# A helical minibinder against a DUF3077 protein

A lone tryptophan stands out at this site on the DUF3077 domain-containing protein from Gammaproteobacteria, one helical turn from a tyrosine. Around it lies a mostly nonpolar helical surface, bordered by loops and several acidic side chains. Our binder is a 94-residue minibinder. All structures here are computed, as are the effects judged from their interfaces, and nothing is measured.

Target sequence: MDNETPADHGQLGWTVGACTCLEGATKGTRLFRVEPGNCANHAMEQASVLLDSARRASFIGVMDNEPVLVWASHYLSDMAKALMDDAHMGMVKHPSHPH

Starting binder: SADDEANAELARRYEGLRESLRAPLADKSPEEQRRIYAIAEKIYRAAAANIDSPVRRFMQVLIKLSERLDDPGVSEDSKEVARDILLRILKLLA

Predicted starting complex, target first:
């Protein structure tokens, strides 16, 4: 059955393009915005990858006394949070979302 | 001026970042390579225009990650981590 089935968990929503990350050149600006229209599940998967990188960067940054890796962890976390927040907004708006 | 000297140093180190990306990107499509280099350039130009800004710190972190790739004192495991982080950031933003 390649059509809709009860067990087929199709798309849960899409990124909305509202969340930003990485502070820009002036106060209150952001350098990047989440691209709208990406599958929310894909955005969540990308956020998970970024958080794994942040976890590794923070560990090595402490162990090797490398402040640059602590900064990398900060930026990776900022990006991951923007993706998760934006995907969540899309999930809430999706017709199949429980209220 | 001190700002001109700081920007000249940033430019030299950014050139180093571009060279460090050549090998990791060699097997990617020309379109993906262009997008990665374009986003790196966008970040660099914002950093160069704004000497005391968060975007400049961000660019400096990317540069420092790239410099770890070419440092013989850095273990291969640590180089792989730095390479992964650098590419993941740039691919995401591209």
């Amino acid at each position: 059955m390649d059509n809709e089935t009860p067990a087929d968990h199709g798309q849960l929503g899409w990124t909305v393009g509202a969340c930003t990350c990485l502070e820009g050149a002036t106060k209150g600006t952001r350098l990047f915005r989440v691209e709208p229209g990406n599958c929310a599940n894909h955005a969540m998967e990308q956020a998970s990858v970024l958080l794994d990188s942040a976890r590794r960067a923070s560990f090595i940054g402490v162990m090797d006394n490398e402040p640059v890796l602590v900064w990398a962890s900060h930026y990776l976390s900022d990006m991951a949070k923007a993706l998760m927040d934006d995907a969540h907004m899309g999930m809430v708006k999706h017709p199949s979302h429980p209220h | 001026s001190a700002d001109d000297e700081a920007n000249a140093e940033l430019a030299r180190r950014y050139e180093g970042l571009r060279e460090s990306l050549r090998a990791p990107l060699a097997d990617k499509s020309p379109e993906e390579q262009r997008r990665i280099y374009a986003i790196a350039e966008k970040i660099y130009r914002a950093a160069a225009a704004n000497i005391d800004s968060p975007v400049r710190r961000f660019m400096q972190v990317l540069i420092k990650l790239s410099e770890r790739l070419d440092d013989p004192g850095v273990s291969e495991d640590s180089k792989e981590v730095a390479r992964d982080i650098l590419l993941r950031i740039l691919k995401l933003l591209a």

Helix 3 of the binder lays R57, F58 and V61 across the target's W71 and Y75. Helix 4 presents I85, I89, L92 and L93 to the surface around target L76 and M79, while helix 2 covers target F32. Each candidate is made from the running best and compared with it.

## The aromatic patch and the helical face

The first candidate combines I43Y in helix 2 with F58Y in helix 3. Judged against the start, its predicted hold on the target is looser. Residue 43 trades target F32 for L31. Y58 keeps target L22 and Y75, adds L31 and hydrogen-bonds to the E23 backbone, but other binder residues lose target F32 and A25. The larger side chains may unsettle the fit along this loop, and neither is kept.

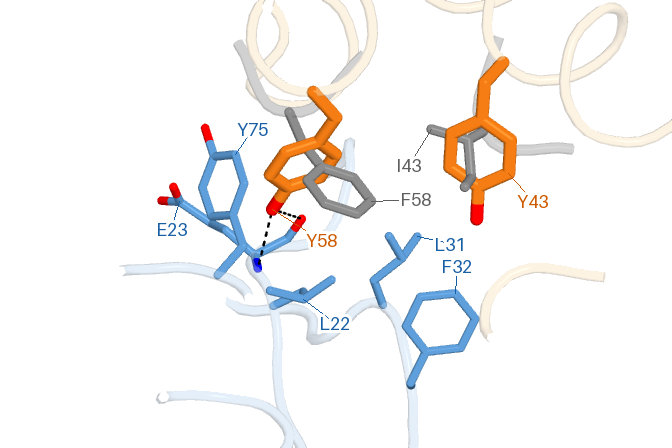
F58Y and I43Y beside target L22, E23, L31, F32 and Y75, with old side chains gray, new ones orange and target residues blue. Each close-up shows one of several predicted models, with close polar atoms joined by dashes; only those that persist from model to model count as bonds in the text.

Next is I85A in helix 4, which our model estimates boosts binding greatly. The isoleucine rests against target A57 and L76, whereas alanine only grazes A72 and L76. Elsewhere, binder L65 reaches target A72, binder S75 hydrogen-bonds to target D64, and binder V55 makes a backbone hydrogen bond with target G24. I infer that the smaller residue lets the whole binder settle closer. This becomes the running best.

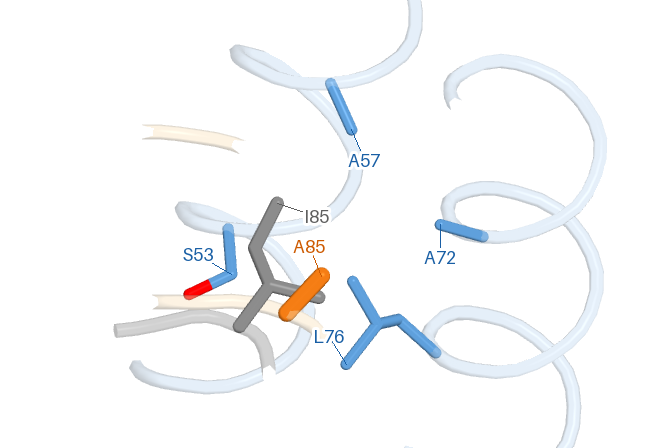
I85A among target S53, A57, A72 and L76.

V61E with I89F appears to impair predicted binding. E61 still lies on target W71 and Y75, putting a carboxylate against aromatic rings, where it is probably poorly solvated. F89 keeps target L76 and M79 and spreads onto A72 and Y75, while the backbone bond to target G24 disappears. Either charge or bulk could be responsible, and both substitutions are dropped.

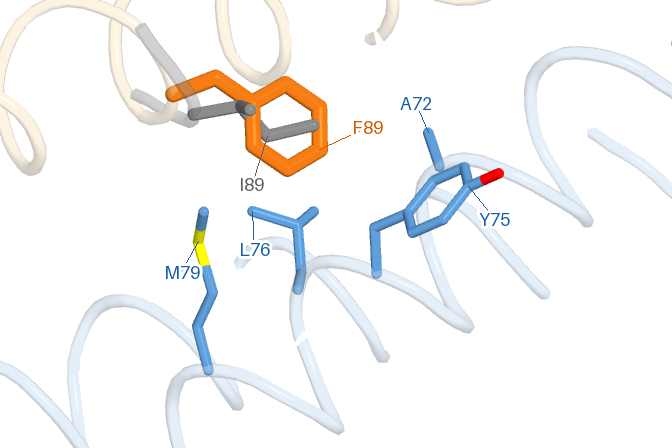
I89F with target A72, Y75, L76 and M79.

## The loops and the acidic rim

With I39T in helix 2, the modelled hold is neither firmer nor looser than that of the running best. Isoleucine touches target F32, while the shorter, more polar threonine finds no lasting partner. That contact seems to contribute little, and I39 stays.

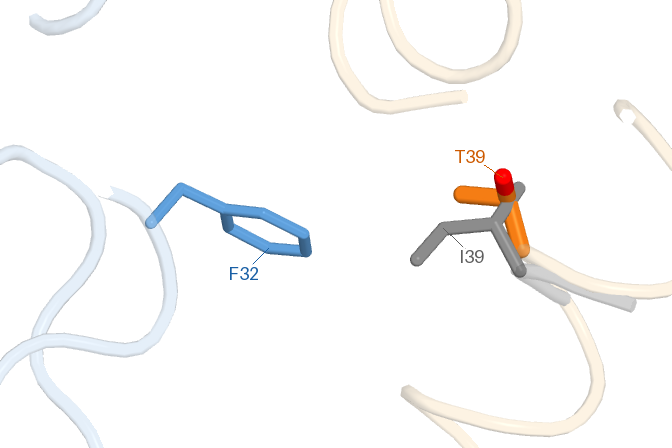
I39T next to target F32.

Our model estimates that P54L with S75H diminishes binding sharply. At the start of helix 3, leucine meets target E23 as proline does, but the binder loses its backbone bond to target G24 and the contact between its N50 and target A25. In the loop before helix 4, histidine gives up serine's hydrogen bond to target D64. Both ends of the interface suffer, so I cannot blame either substitution alone. Neither is kept.

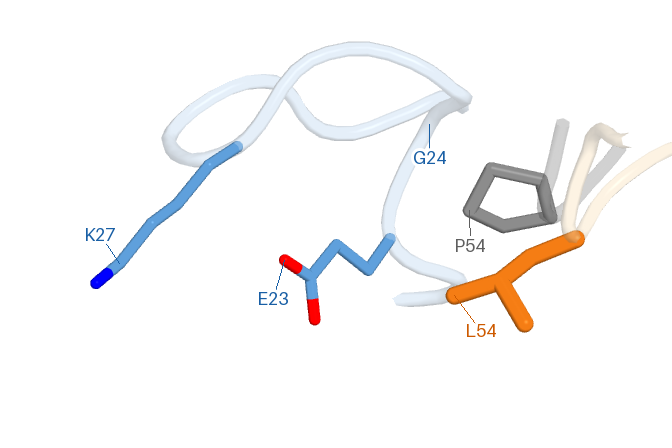
P54L beside target E23, G24 and K27.

S78T and L92A, at opposite ends of helix 4, appear to improve predicted binding. Threonine preserves serine's hydrogen bond to target D64 and, with its extra methyl group, also meets E66 and L69. Alanine at 92 leaves target M79 and L83 for L50. Meanwhile binder D77 gains target I60, and binder R88 loses its hydrogen bond to target S53. Added packing at 78 and reduced bulk at 92 are both plausible causes, and the pair is carried forward.

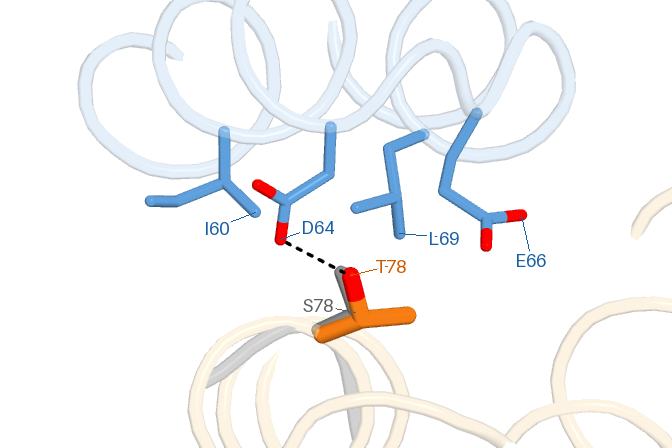
S78T among target I60, D64, E66 and L69.

## The nonpolar centre

Against this running best, A85M gives a far looser predicted hold. Where alanine hardly reaches the target, methionine presses on its S53, A57 and A72. Yet binder S75, D77 and T78 lose their respective contacts with target D64, I60 and L69. As with isoleucine here, a large side chain seems to prop helix 4 away from the rim. A85 stays.

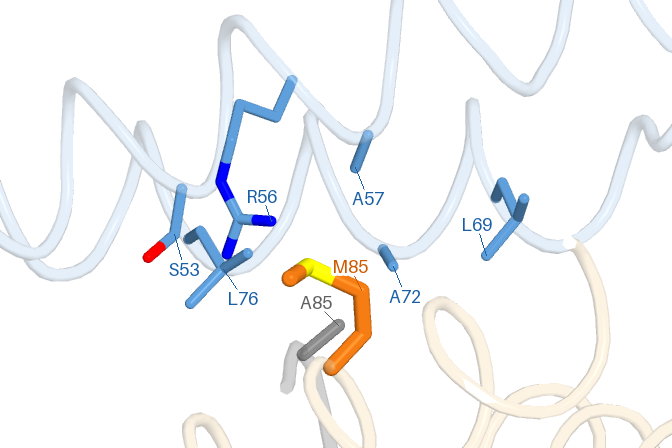
A85M surrounded by target S53, R56, A57, L69, A72 and L76.

R57A with I89T diminishes binding in our model's estimate. Arginine lies along target W71, a favorable partner for a long cationic side chain, whereas alanine merely brushes Y75. Threonine at 89 keeps target M79 but loses L76, and contacts with target I60 and L69 slip too. Both substitutions uncover nonpolar surface, which may explain the result, and neither is retained.

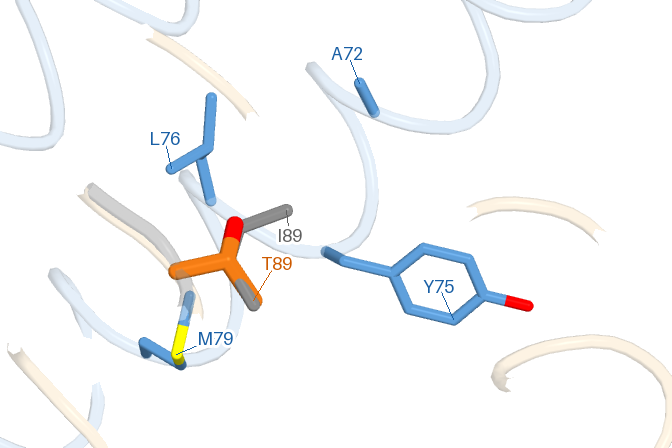
I89T facing target A72, Y75, L76 and M79.

Pairing F58V with D77Y appears to impair modelled binding. Phenylalanine spans target L22 in the loop and Y75 in the helix, but valine reaches only Y75. Tyrosine at 77 stays on target I60 while its neighbours rearrange, and binder S75 loses its bond to target D64. I suspect the missing ring, although the rim changes could also matter. The running best stands.

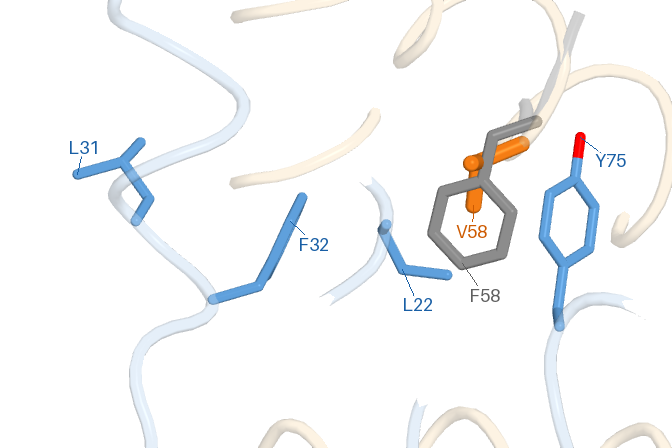
F58V with target L22, L31, F32 and Y75.

## Along helix 3

P54G leaves the predicted hold about as firm as that of the running best. Proline sits against target E23, while glycine only skims E23 and G24. The proline ring therefore looks dispensable, which suggests that the earlier P54L and S75H candidate suffers from leucine's bulk or from the change at 75. P54 remains.

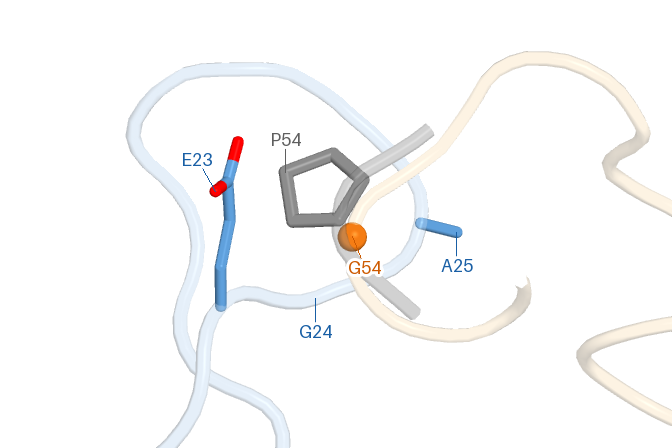
P54G near target E23, G24 and A25.

For K64M, our model estimates essentially no change in binding. Lysine and methionine both lean on target V68, presumably through their nonpolar stems. Binder F58 gains target L31 and binder R68 gains target V68, without evident benefit. The positive charge seems unnecessary, but methionine is not adopted.

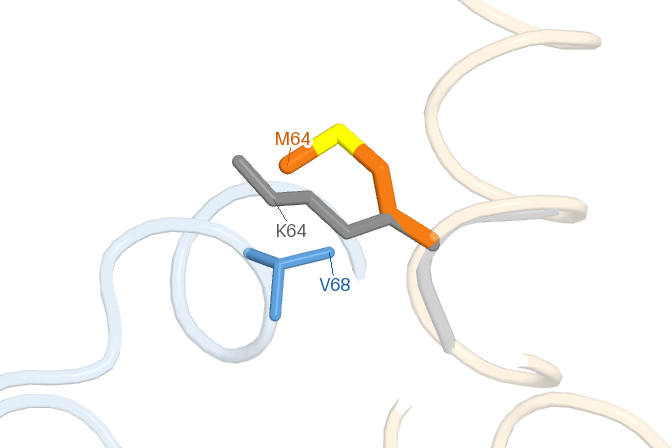
K64M against target V68.

A46I in helix 2, together with K64Q, appears to improve predicted binding. Alanine at 46 has no regular partner, and isoleucine just reaches target L31. Glutamine rests on target V68 as lysine does. Binder F58 also gains target L31, and binder V81 gains target R56. These modest changes do not clearly explain the result, especially as the same F58 contact accompanies K64M. Both substitutions join the running best.

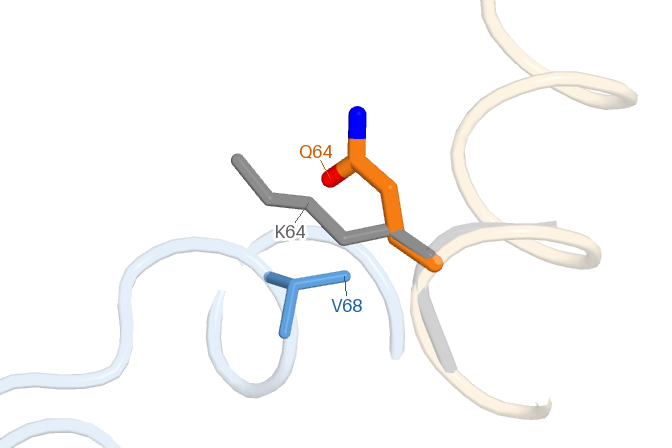
K64Q against target V68.

## Around target M79 and S53

With I89M and L93V, the computed hold is looser than that of the running best. Methionine extends beyond target L76 and M79 to A72 and Y75, much as phenylalanine does at 89. Valine at 93 keeps target F32 but loses L22 and M79, and binder F58 shifts from target L31 to M79. Crowding at 89 or a gap at 93 could account for this, and the pair is set aside.

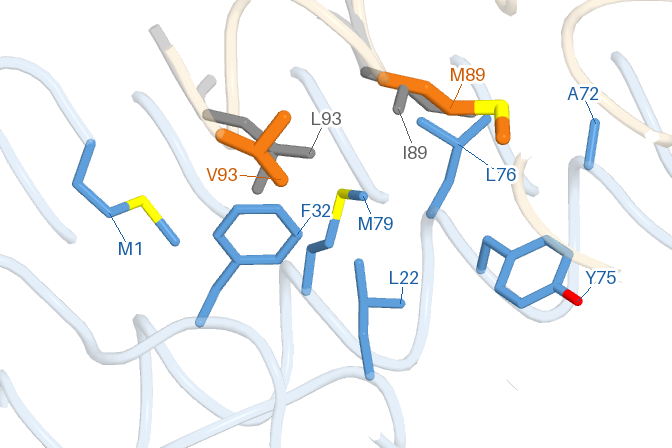
I89M and L93V with target L22, F32, A72, Y75, L76 and M79.

Our model estimates that L65I with D84L leaves binding about the same. Isoleucine in helix 3 keeps target V68 but loses A72. In helix 4, aspartate's hydrogen bond to target S53 and salt bridge to R56 give way to glancing leucine contacts. Binder R88 forms a salt bridge with target D52, which may offset these losses and others at the rim. L65 and D84 stay.

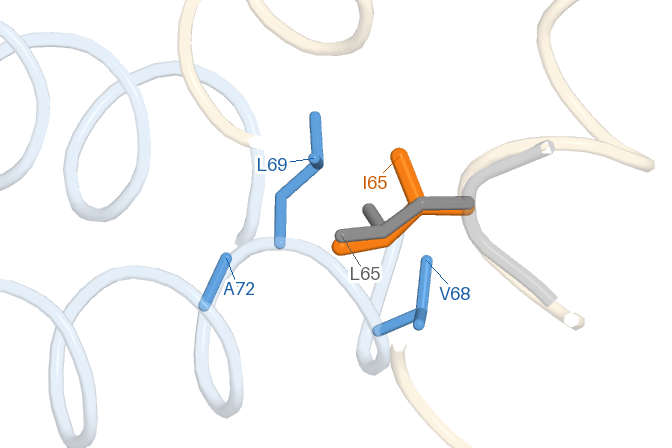
L65I beside target V68, L69 and A72.

I39T combined with I89H appears to impair predicted binding severely. Threonine again lets go of target F32, while histidine keeps target L76 but loses M79. Contacts with target L31, I60 and L69 also drop away. Since I39T alone is neutral in an earlier background, histidine is the likelier cause, probably because its polar ring suits this nonpolar surface poorly. Neither is kept.

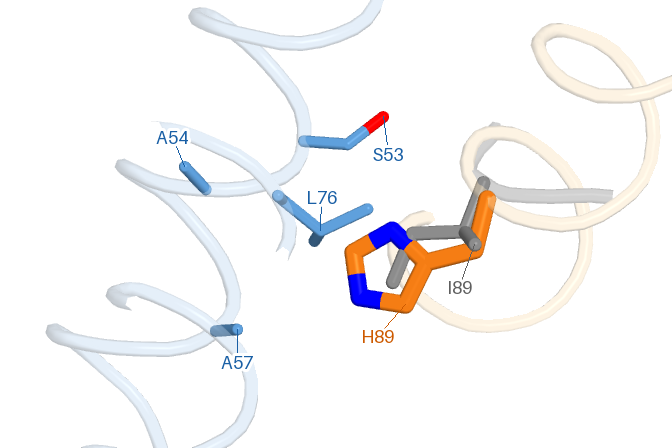
I89H near target S53, A54, A57 and L76, with the old binder laid onto the new pose.

On its own, F58Y gives a looser predicted hold than the running best. Either ring contacts target L22, L31 and Y75, but with tyrosine, binder L93 loses target L22 and binder V81 loses target R56. The added hydroxyl may be awkward to accommodate here, a reading that also fits the first candidate. F58 stays.

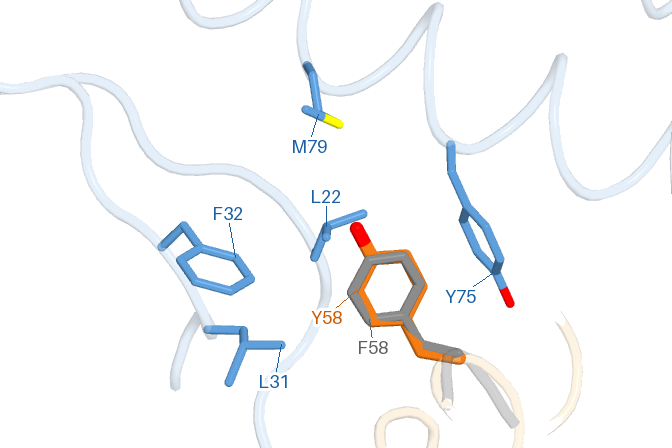
F58Y among target L22, L31, F32, Y75 and M79.

By our model's estimate, D77P with L93E makes no real difference to binding. Aspartate lies against target I60, whereas proline makes only light contact with I60 and D64. Glutamate at 93 loses target L22 but retains F32 and M79. So near the binder's C terminus, its stem can perhaps pack while its charge reaches water. The running best is unchanged.

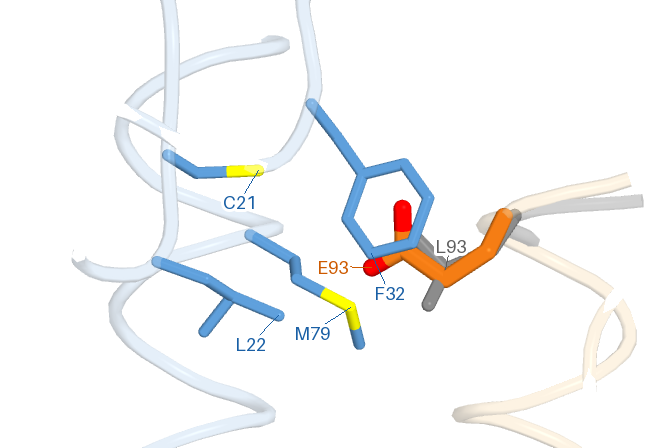
L93E beside target C21, L22, F32 and M79.

I43L with R88A appears to have no effect on predicted binding. Leucine covers target F32 as isoleucine does. Alanine gives up arginine's contact with target V49 and only brushes L50, S53 and L76. Binder D84 loses its hydrogen bond to target S53, while binder V61 gains target V68. Both positions seem tolerant, and neither substitution is adopted.

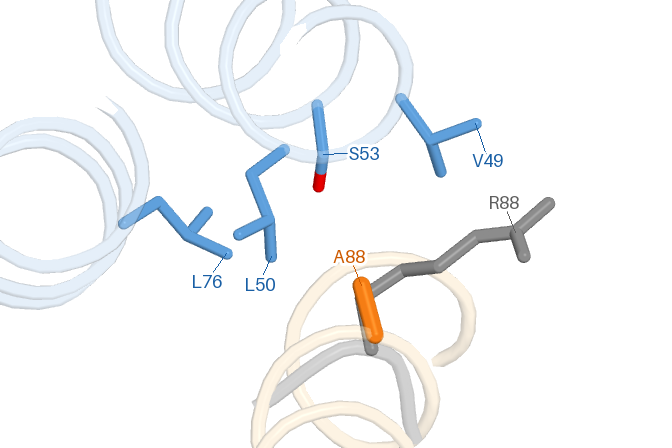
R88A with target V49, L50, S53 and L76.

## The whole interface

The best design overall carries A46I, K64Q, S78T, I85A and L92A. It is predicted to bind far better than the start, and its interface is modelled with confidence.

Final binder: SADDEANAELARRYEGLRESLRAPLADKSPEEQRRIYAIAEKIYRIAAANIDSPVRRFMQVLIQLSERLDDPGVSEDTKEVARDALLRILKALA

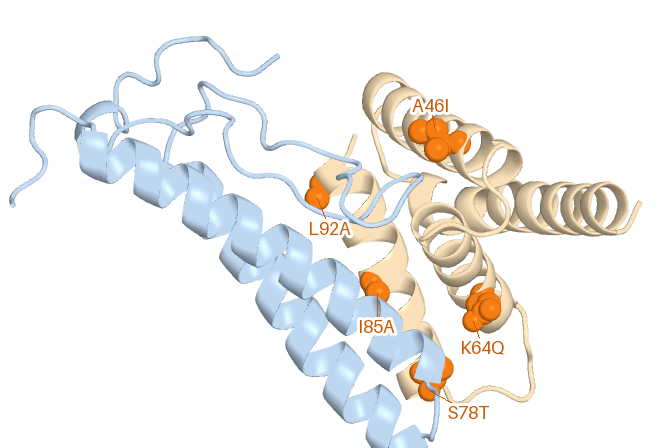
The final complex, with the target pale blue, the binder pale orange and the side chains that differ from the start as orange spheres.

The predictions favor a binder whose helix 4 can sit close to the target. The clearest preferences are alanine at binder position 85, where isoleucine and methionine fare much worse, and phenylalanine at 58, bridging target L22, L31 and Y75 without a hydroxyl. Isoleucine looks best at 89, against target L76 and M79, although every alternative comes with a second substitution.

On similarly paired evidence, the predictions favor binder R57 and V61 over the target's aromatic patch, and the small hydroxyl residues S75 and T78 facing target D64. Binder T78 is supported together with A92, and I46 together with Q64. Binder positions 39, 54, 65, 84 and 88 each tolerate at least one replacement, as do 43, 77 and 93. What to avoid is bulk at 85, tyrosine at 58 and, less certainly, a short side chain at 58, a charge at 61, or anything polar, aromatic or longer at 89.